Side-chain replacements in a nanobody directed at an ABM domain-containing protein

The target is the ABM domain-containing protein of Cylindrobasidium torrendii FP15055 ss-10.

Target sequence: MTKPEYLILNVHIVVRPADLEKFWKGLEISASRVIEEKECTLFEISYLENKEKDQVDIYLYEAWTCTVEWFNEVQMNKPYYKPYLEATEKLWKRPREMTISKRFPGKTHLKQTHFVKE

Starting nanobody, numbered sequentially rather than by an antibody scheme: QVQLVESGGGLVQPGGSLRLSCVASGFTSDDFTMNWFRQAPGKEREFVAGVRWSSDRLYYADSVKGRFTVSRDDAKNTVYLQMNSLKPEDTGVYYCKRQLEGPFITLWGQGTQVTVSS

Predicted starting complex, target first:
């Protein structure tokens, strides 16, 4: 058995500001399930509005403890991604960009007290 | 080794047409997108148009909607960009890009020059 890896998935999606509410509702379909996966250890969403270009850049930053092979063959085939894609892909101004990288061992710094849910 | 080869660029007068081609020289069973980007002198590379292969969903930048058309030929692993009603601001080097959705591999072509000038 291959050892699990410590991976970072970066996703970049671009929508129009007018579509942002629809996009958030569609993303919730998969995000609410992804955060329950034991292999997903961090899930961050951020955005940057650019009024001049009529766009919002949405960034997903996800930490995963799994092999790239497992992510591609198992996680990416989870059925909850389908309704998310059906709801949101039509809102994308361009195809999403996705990259996977490896986390440097021993270089993570986290102040957990800043992430307390209220 | 997979390569992307663009062709079809050239010099054309405003209002004219060009058809760009991008041929992928390898096989993949993974889903992917095929995209066109362009770069004018002194500008950043920008998205123009694209297609997601599995769904046939098409994407167009606002600046080219109604003027450019993406199409594909599965048997030849080729994507086309039909450019009509060309304007001087369409001038630039046009690049083909393939993004695999599974292994997250991106390939870029070397580019083809499009010049729109009277």

All structures and effects described here are computed predictions that no experiment has verified.

1. Introduced into the starting binder, which is the first template, Thr33→Ile + Ser55→Arg + Tyr59→Leu gives a predicted affinity that is greatly compromised. In the template, CDR2 Tyr59 hydrogen-bonds to target Glu89 and lies against the target loop at Trp92, Arg94 and Pro95. CDR1 Thr33 also meets that proline, while binder Ser55 has no lasting contact. The variant has no reliable binding pose. Leucine lacks both ring and hydroxyl, a plausible cause, though not an isolated one.

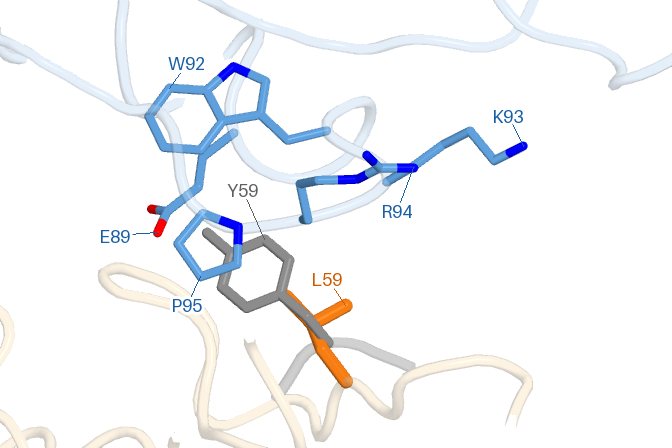
Tyr59→Leu beside target Glu89 and Trp92 to Pro95, with the old side chain gray, the new one orange and target residues blue. Only one of the repeated predictions is pictured each time, with dashes for its possible hydrogen bonds; the text follows the consensus of the predictions, so the two can differ.

2. In CDR3, Lys97→Asn + Gln99→Val is predicted to make the binder hold the target worse. Binder Lys97 forms a salt bridge with target Glu97, and binder Gln99 hydrogen-bonds to the backbone of target Met98, in a strand. Asparagine has no charge and a valine side chain cannot hydrogen-bond, so either loss could matter. No dependable pose emerges, and the template stays.

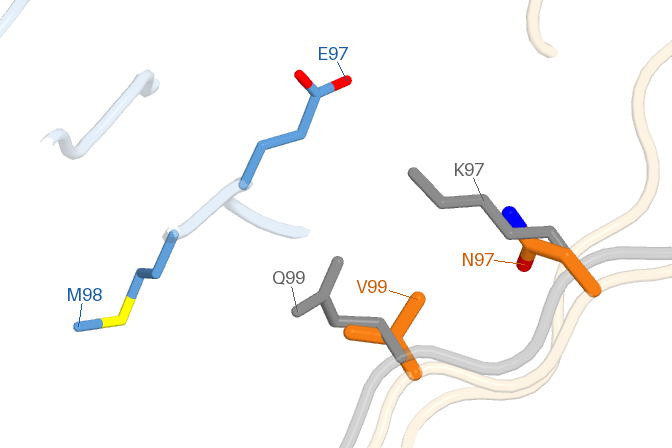
Gln99→Val + Lys97→Asn, with target Glu97 and Met98.

3. The set Asp30→Ser + Pro103→Thr + Phe104→Gly roughly matches the template in predicted binding. CDR3 Phe104 rests on a hydrophobic patch of target Leu9, Phe71, Met76, Met98 and Ile100, whereas glycine only grazes Met98. Binder Thr103, however, gains a backbone-to-backbone hydrogen bond with target Ile100, which may offset the lost packing. CDR1 position 30 makes no steady contact either way. The set is not kept.

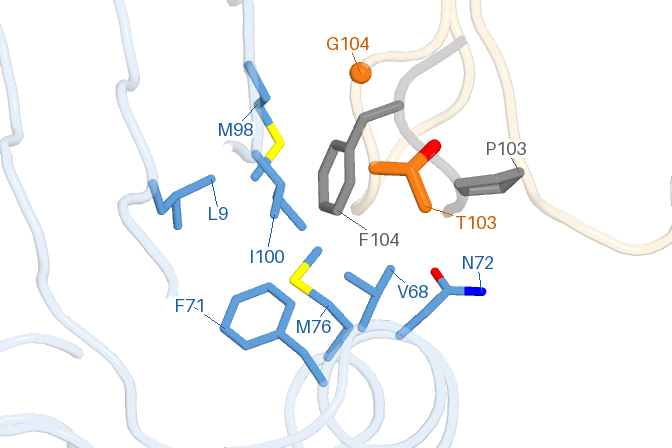
Phe104→Gly + Pro103→Thr, with target residues including Leu9, Phe71, Met76, Met98 and Ile100.

4. Assuming the binder acquires Thr33→Ile + Tyr59→His + Gln99→Phe, the complex is expected to be much less stable. Histidine keeps a ring at binder position 59 but is shorter than tyrosine, and may not span target Glu89 and the adjoining loop. Phenylalanine cannot make glutamine's bond to target Met98. With no reliable pose and Ile33 again present, the cause remains uncertain, and the template stands.

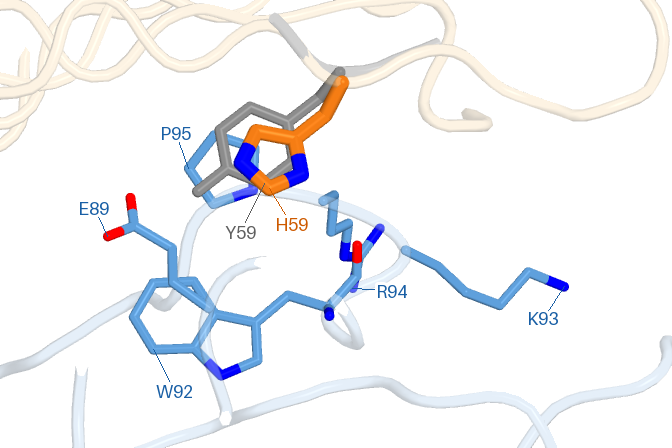
Tyr59→His, with target Glu89 and Trp92 to Pro95.

5. Placed in CDR3, Gln99→Glu + Gly102→Phe + Pro103→Arg leaves the predicted affinity about the same. Binder Glu99 loses the hydrogen bond to the target Met98 backbone. Binder Phe102 keeps glycine's backbone bond to target Asn72 and adds packing on Met76, while Arg103, like proline, only brushes Asn72. Binder Glu101 and Phe104 gain contact with target Met98 and Thr99, respectively. Gains and losses seem to balance, and the template is unchanged.

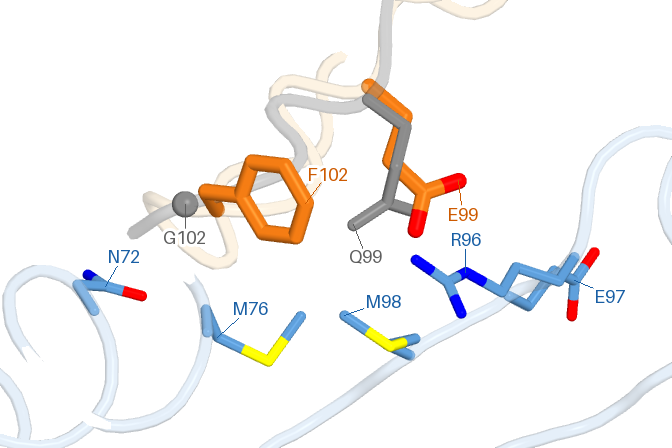
Gly102→Phe + Gln99→Glu, with target Asn72, Met76 and Arg96 to Met98.

6. With Arg52→His + Gln99→Glu + Phe104→His, the nanobody is predicted to bind far worse. CDR2 Arg52 forms a salt bridge with target Glu89 that a shorter, mostly neutral histidine is unlikely to keep. Binder His104 also offers a polar ring to the target's hydrophobic patch. Since Glu99 is tolerated in round 5, the histidines are the likelier cause, but no trustworthy pose is available to confirm this. The set is dropped.

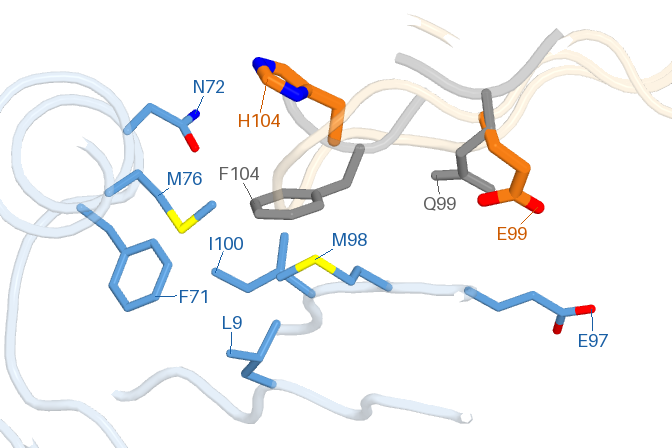
Phe104→His + Gln99→Glu, with target residues including Leu9, Phe71, Met76, Met98 and Ile100.

7. The pair Tyr59→Glu + Gln99→Ile falls far below the template in predicted binding and is discarded. Glutamate removes the ring that covers the target loop and would bring a negative charge near target Glu89. Isoleucine gives up the side-chain bond to target Met98. The model again finds no convincing pose, as with every replacement of binder Tyr59 so far, although none has been made alone.

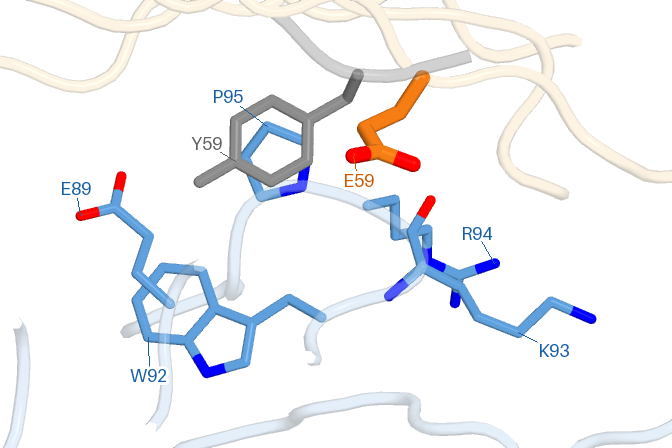
Tyr59→Glu, with target Glu89 and Trp92 to Pro95.

8. If the binder takes on Asn35→Ser + Arg52→Tyr, the modelled complex is more stable. Binder Arg52 pairs with target Glu89 but also sits close to the like-charged target Arg96. Tyr52 instead packs against Glu89 and Trp92, and binder Tyr59 shifts its hydrogen bond to the Glu89 backbone. CDR1 Ser35 makes less contact with target Pro95 than asparagine does, so added packing and relieved repulsion at position 52 are the likelier source of the gain. This variant becomes the template.

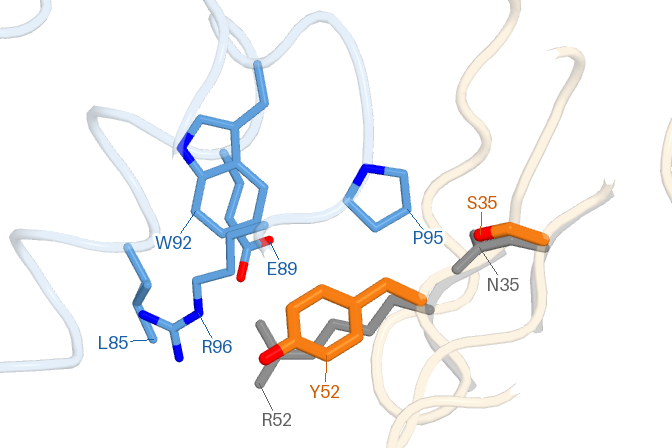
Arg52→Tyr + Asn35→Ser, with target Leu85, Glu89, Trp92, Pro95 and Arg96.

9. Applied to the new template, Ser35→Asn + Tyr52→Arg + Gly102→Arg gives a predicted affinity that is compromised. The reversions restore asparagine's contact with target Pro95 and arginine's salt bridge with target Glu89. However, tyrosine's packing on target Trp92 goes, as do the salt bridges from binder Arg57 to target Glu89 and binder Asp62 to target Arg16. Binder Arg102 reaches target Met76 and Asn77, apparently without compensating. Ser35 and Tyr52 stay.

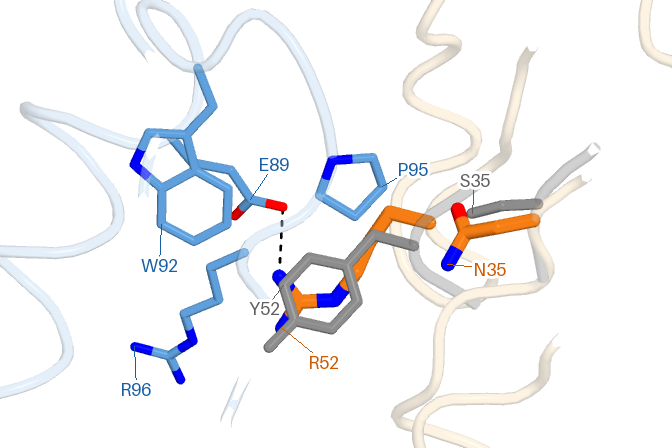
Tyr52→Arg + Ser35→Asn, with target Glu89, Trp92, Pro95 and Arg96.

10. Thr33→Met + Gln99→Arg + Gly102→His makes the binder engage the target far worse in the prediction. Binder Met33 meets target Pro95 as threonine does, and His102 finds no steady partner. Binder Arg99 packs on target Met98 but bonds to the backbone of target Arg96 rather than Met98, bringing like charges together. Binder Arg57 loses its salt bridge, and Phe104 leaves target Leu9. The larger methionine may disturb how the binder sits. The template remains.

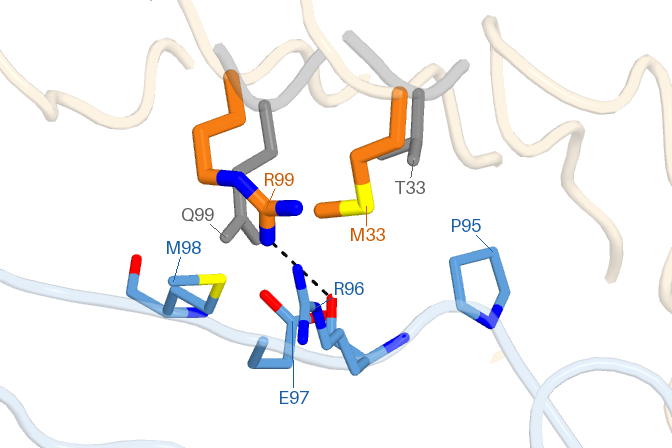
Gln99→Arg + Thr33→Met, with target Pro95 to Met98.

11. The set Ser35→Trp + Gln99→Arg + Gly102→His outperforms the template in predicted binding and replaces it. Where serine only skims target Pro95, Trp35 packs against Pro95 and Glu97 and hydrogen-bonds to the proline's backbone. Binder Arg99 now both packs on target Met98 and bonds to its backbone, while His102 grazes target Glu73. Binder Tyr52 gains a hydrogen bond to target Arg96, although binder Asp62 and Glu101 lose salt bridges to target Lys93 and Arg96. Round 10 shares Arg99 and His102, so the contrast comes from gaining Trp35, keeping Thr33, or both.

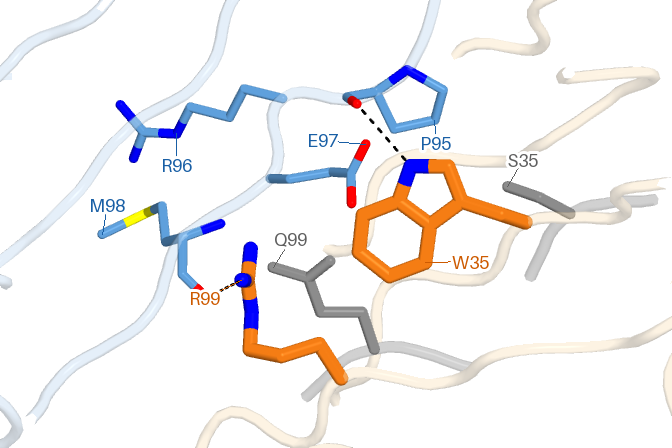
Gln99→Arg + Ser35→Trp, with target Pro95 to Met98.

12. Should the binder acquire Trp35→Ser + Arg99→Gln, the complex is predicted to be much less stable. Serine again scarcely reaches target Pro95, and glutamine has no steady contact. Binder Tyr52 loses its hold on target Trp92 and Arg96, and binder Ser55 its hydrogen bond to target Glu89. The salt bridges lost in round 11 return, yet seem a poor substitute. His102 evidently cannot sustain the gain alone, and Trp35 and Arg99 are retained.

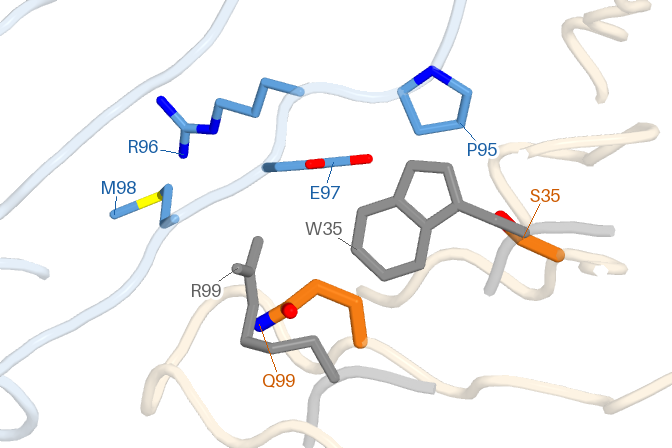
Trp35→Ser + Arg99→Gln, with target Pro95 to Met98.

13. Introduced into CDR2, Tyr52→Ile + Arg57→His gives a predicted affinity that is roughly conserved. Isoleucine gives up the hydrogen bond to target Arg96 but still packs on Glu89 and Trp92, and adds Pro95. Binder His57 keeps contact with target Lys90 while leaving Glu89. This suggests that nonpolar bulk matters more at position 52 than an aromatic ring as such. The template is kept.

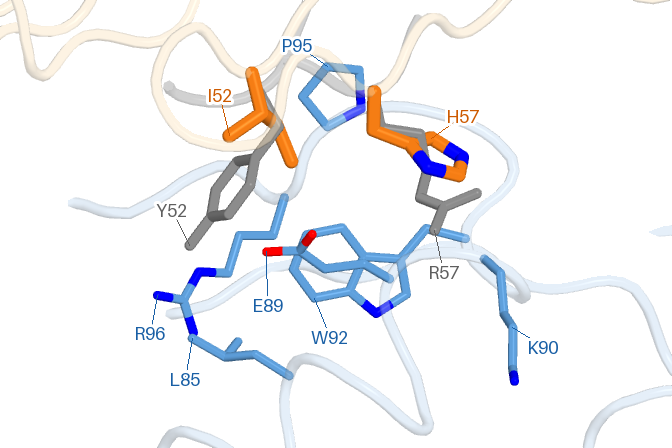
Tyr52→Ile + Arg57→His, with target residues including Glu89, Lys90, Trp92, Pro95 and Arg96.

14. Carrying Tyr59→Met + Arg99→Leu + Phe104→Trp, the binder is expected to hold the target far worse. Flexible methionine replaces the flat ring lying along target Trp92 to Pro95. Leucine cannot make arginine's bond to the target Met98 backbone, and tryptophan needs more room where binder Phe104 meets target Met98, Thr99 and Ile100. No credible pose is found, so these effects cannot be separated. The set is not adopted.

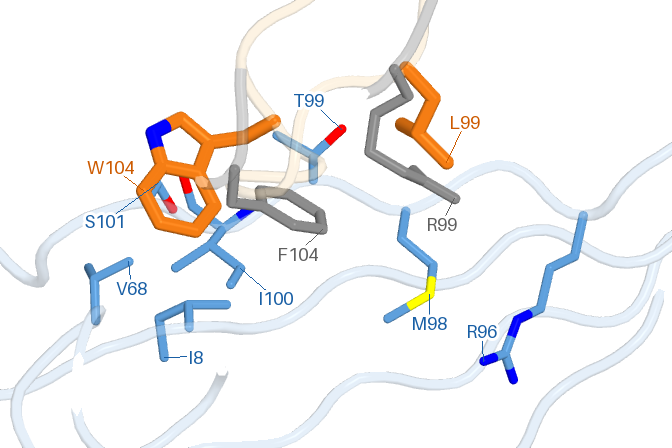
Phe104→Trp + Arg99→Leu, laid onto the template's pose, with target residues including Val68, Arg96 and Met98 to Ser101.

15. The set Tyr52→His + Arg99→Ala + Phe104→Ile greatly underperforms the template in predicted binding. Binder His52 only grazes target Glu89, and Ala99 loses hold of target Met98, although Ile104 still packs on Met98 and Ile100. Binder Trp35, Ser55 and Tyr59 also lose their hydrogen bonds to the target. Reduced bulk at positions 52 and 99 may loosen the whole interface, and regained salt bridges do not make up for it. The template stays.

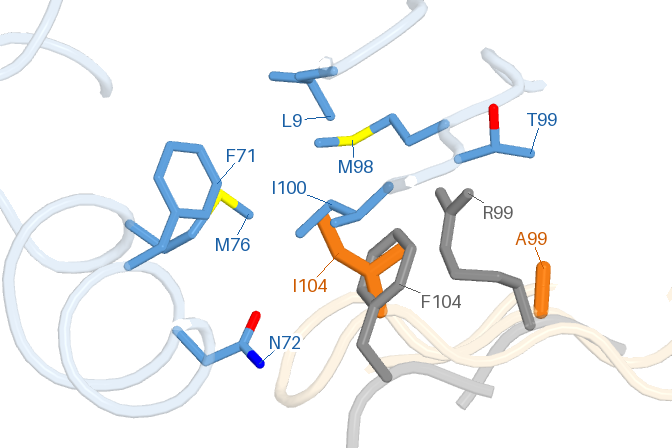
Phe104→Ile + Arg99→Ala, with target residues including Phe71, Met98, Thr99 and Ile100.

16. Assuming CDR3 acquires Arg99→Leu + His102→Lys + Pro103→Ser, the predicted complex is more stable. Leucine keeps the packing on target Met98 without arginine's hydrogen bond, and removes a positive charge from the neighborhood of target Arg96. Binder Lys102 makes a backbone hydrogen bond to target Asn72, while Ser103, like proline, has no steady contact. Binder Phe104 trades target Thr99 for Phe71. No single replacement can be credited, but Leu99 is tolerated here, which points to Met59 or Trp104 as the trouble in round 14. All three are carried forward.

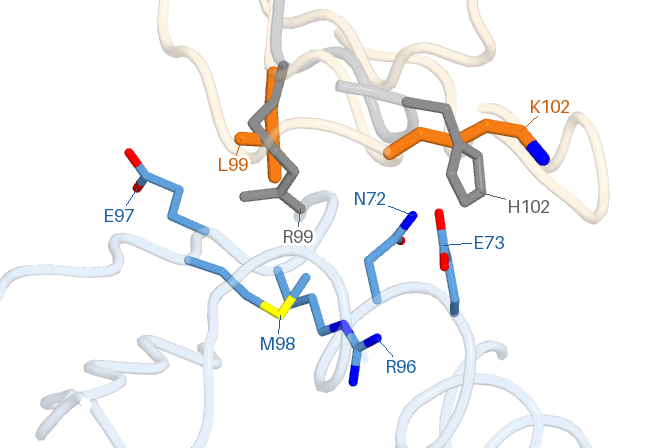
Arg99→Leu + His102→Lys, with target Asn72, Glu73 and Arg96 to Met98.

The round 16 design is the best overall and is predicted to bind far better than the start, with a confidently modelled interface. It differs from the starting nanobody by Asn35→Trp + Arg52→Tyr + Gln99→Leu + Gly102→Lys + Pro103→Ser.

Final sequence: QVQLVESGGGLVQPGGSLRLSCVASGFTSDDFTMWWFRQAPGKEREFVAGVYWSSDRLYYADSVKGRFTVSRDDAKNTVYLQMNSLKPEDTGVYYCKRLLEKSFITLWGQGTQVTVSS

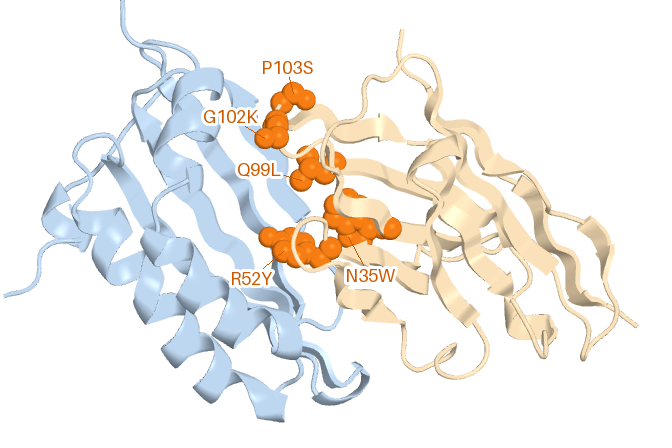
The whole final complex, with the target pale blue, the binder pale orange and side chains that differ from the start as orange spheres.

The predictions favor a binder that covers the target from helical Glu89, through the Trp92 to Arg96 loop, to the strand at Glu97 and Met98. Around target Pro95, they favor tryptophan at binder position 35, which supplies both packing and a backbone hydrogen bond, alongside Thr33, framework Phe47 and Tyr59. Against target Glu89 and Trp92, position 52 appears to need an uncharged packing residue such as tyrosine or isoleucine.

On the strand, the favored arrangement pairs binder Lys97 with target Glu97 and lays a substantial side chain at position 99, leucine or arginine, against target Met98. Binder Phe104 covers target Phe71, Met98 and Ile100, though other contacts may stand in for it. Position 102 reaches target Asn72 through a backbone bond and accepts varied side chains.

The predictions discourage replacing binder Tyr59, enlarging Thr33, or putting histidine at position 52, with the caution that each occurs only alongside other replacements. They also discourage trading close packing for salt bridges, since the better designs give up several charge pairs.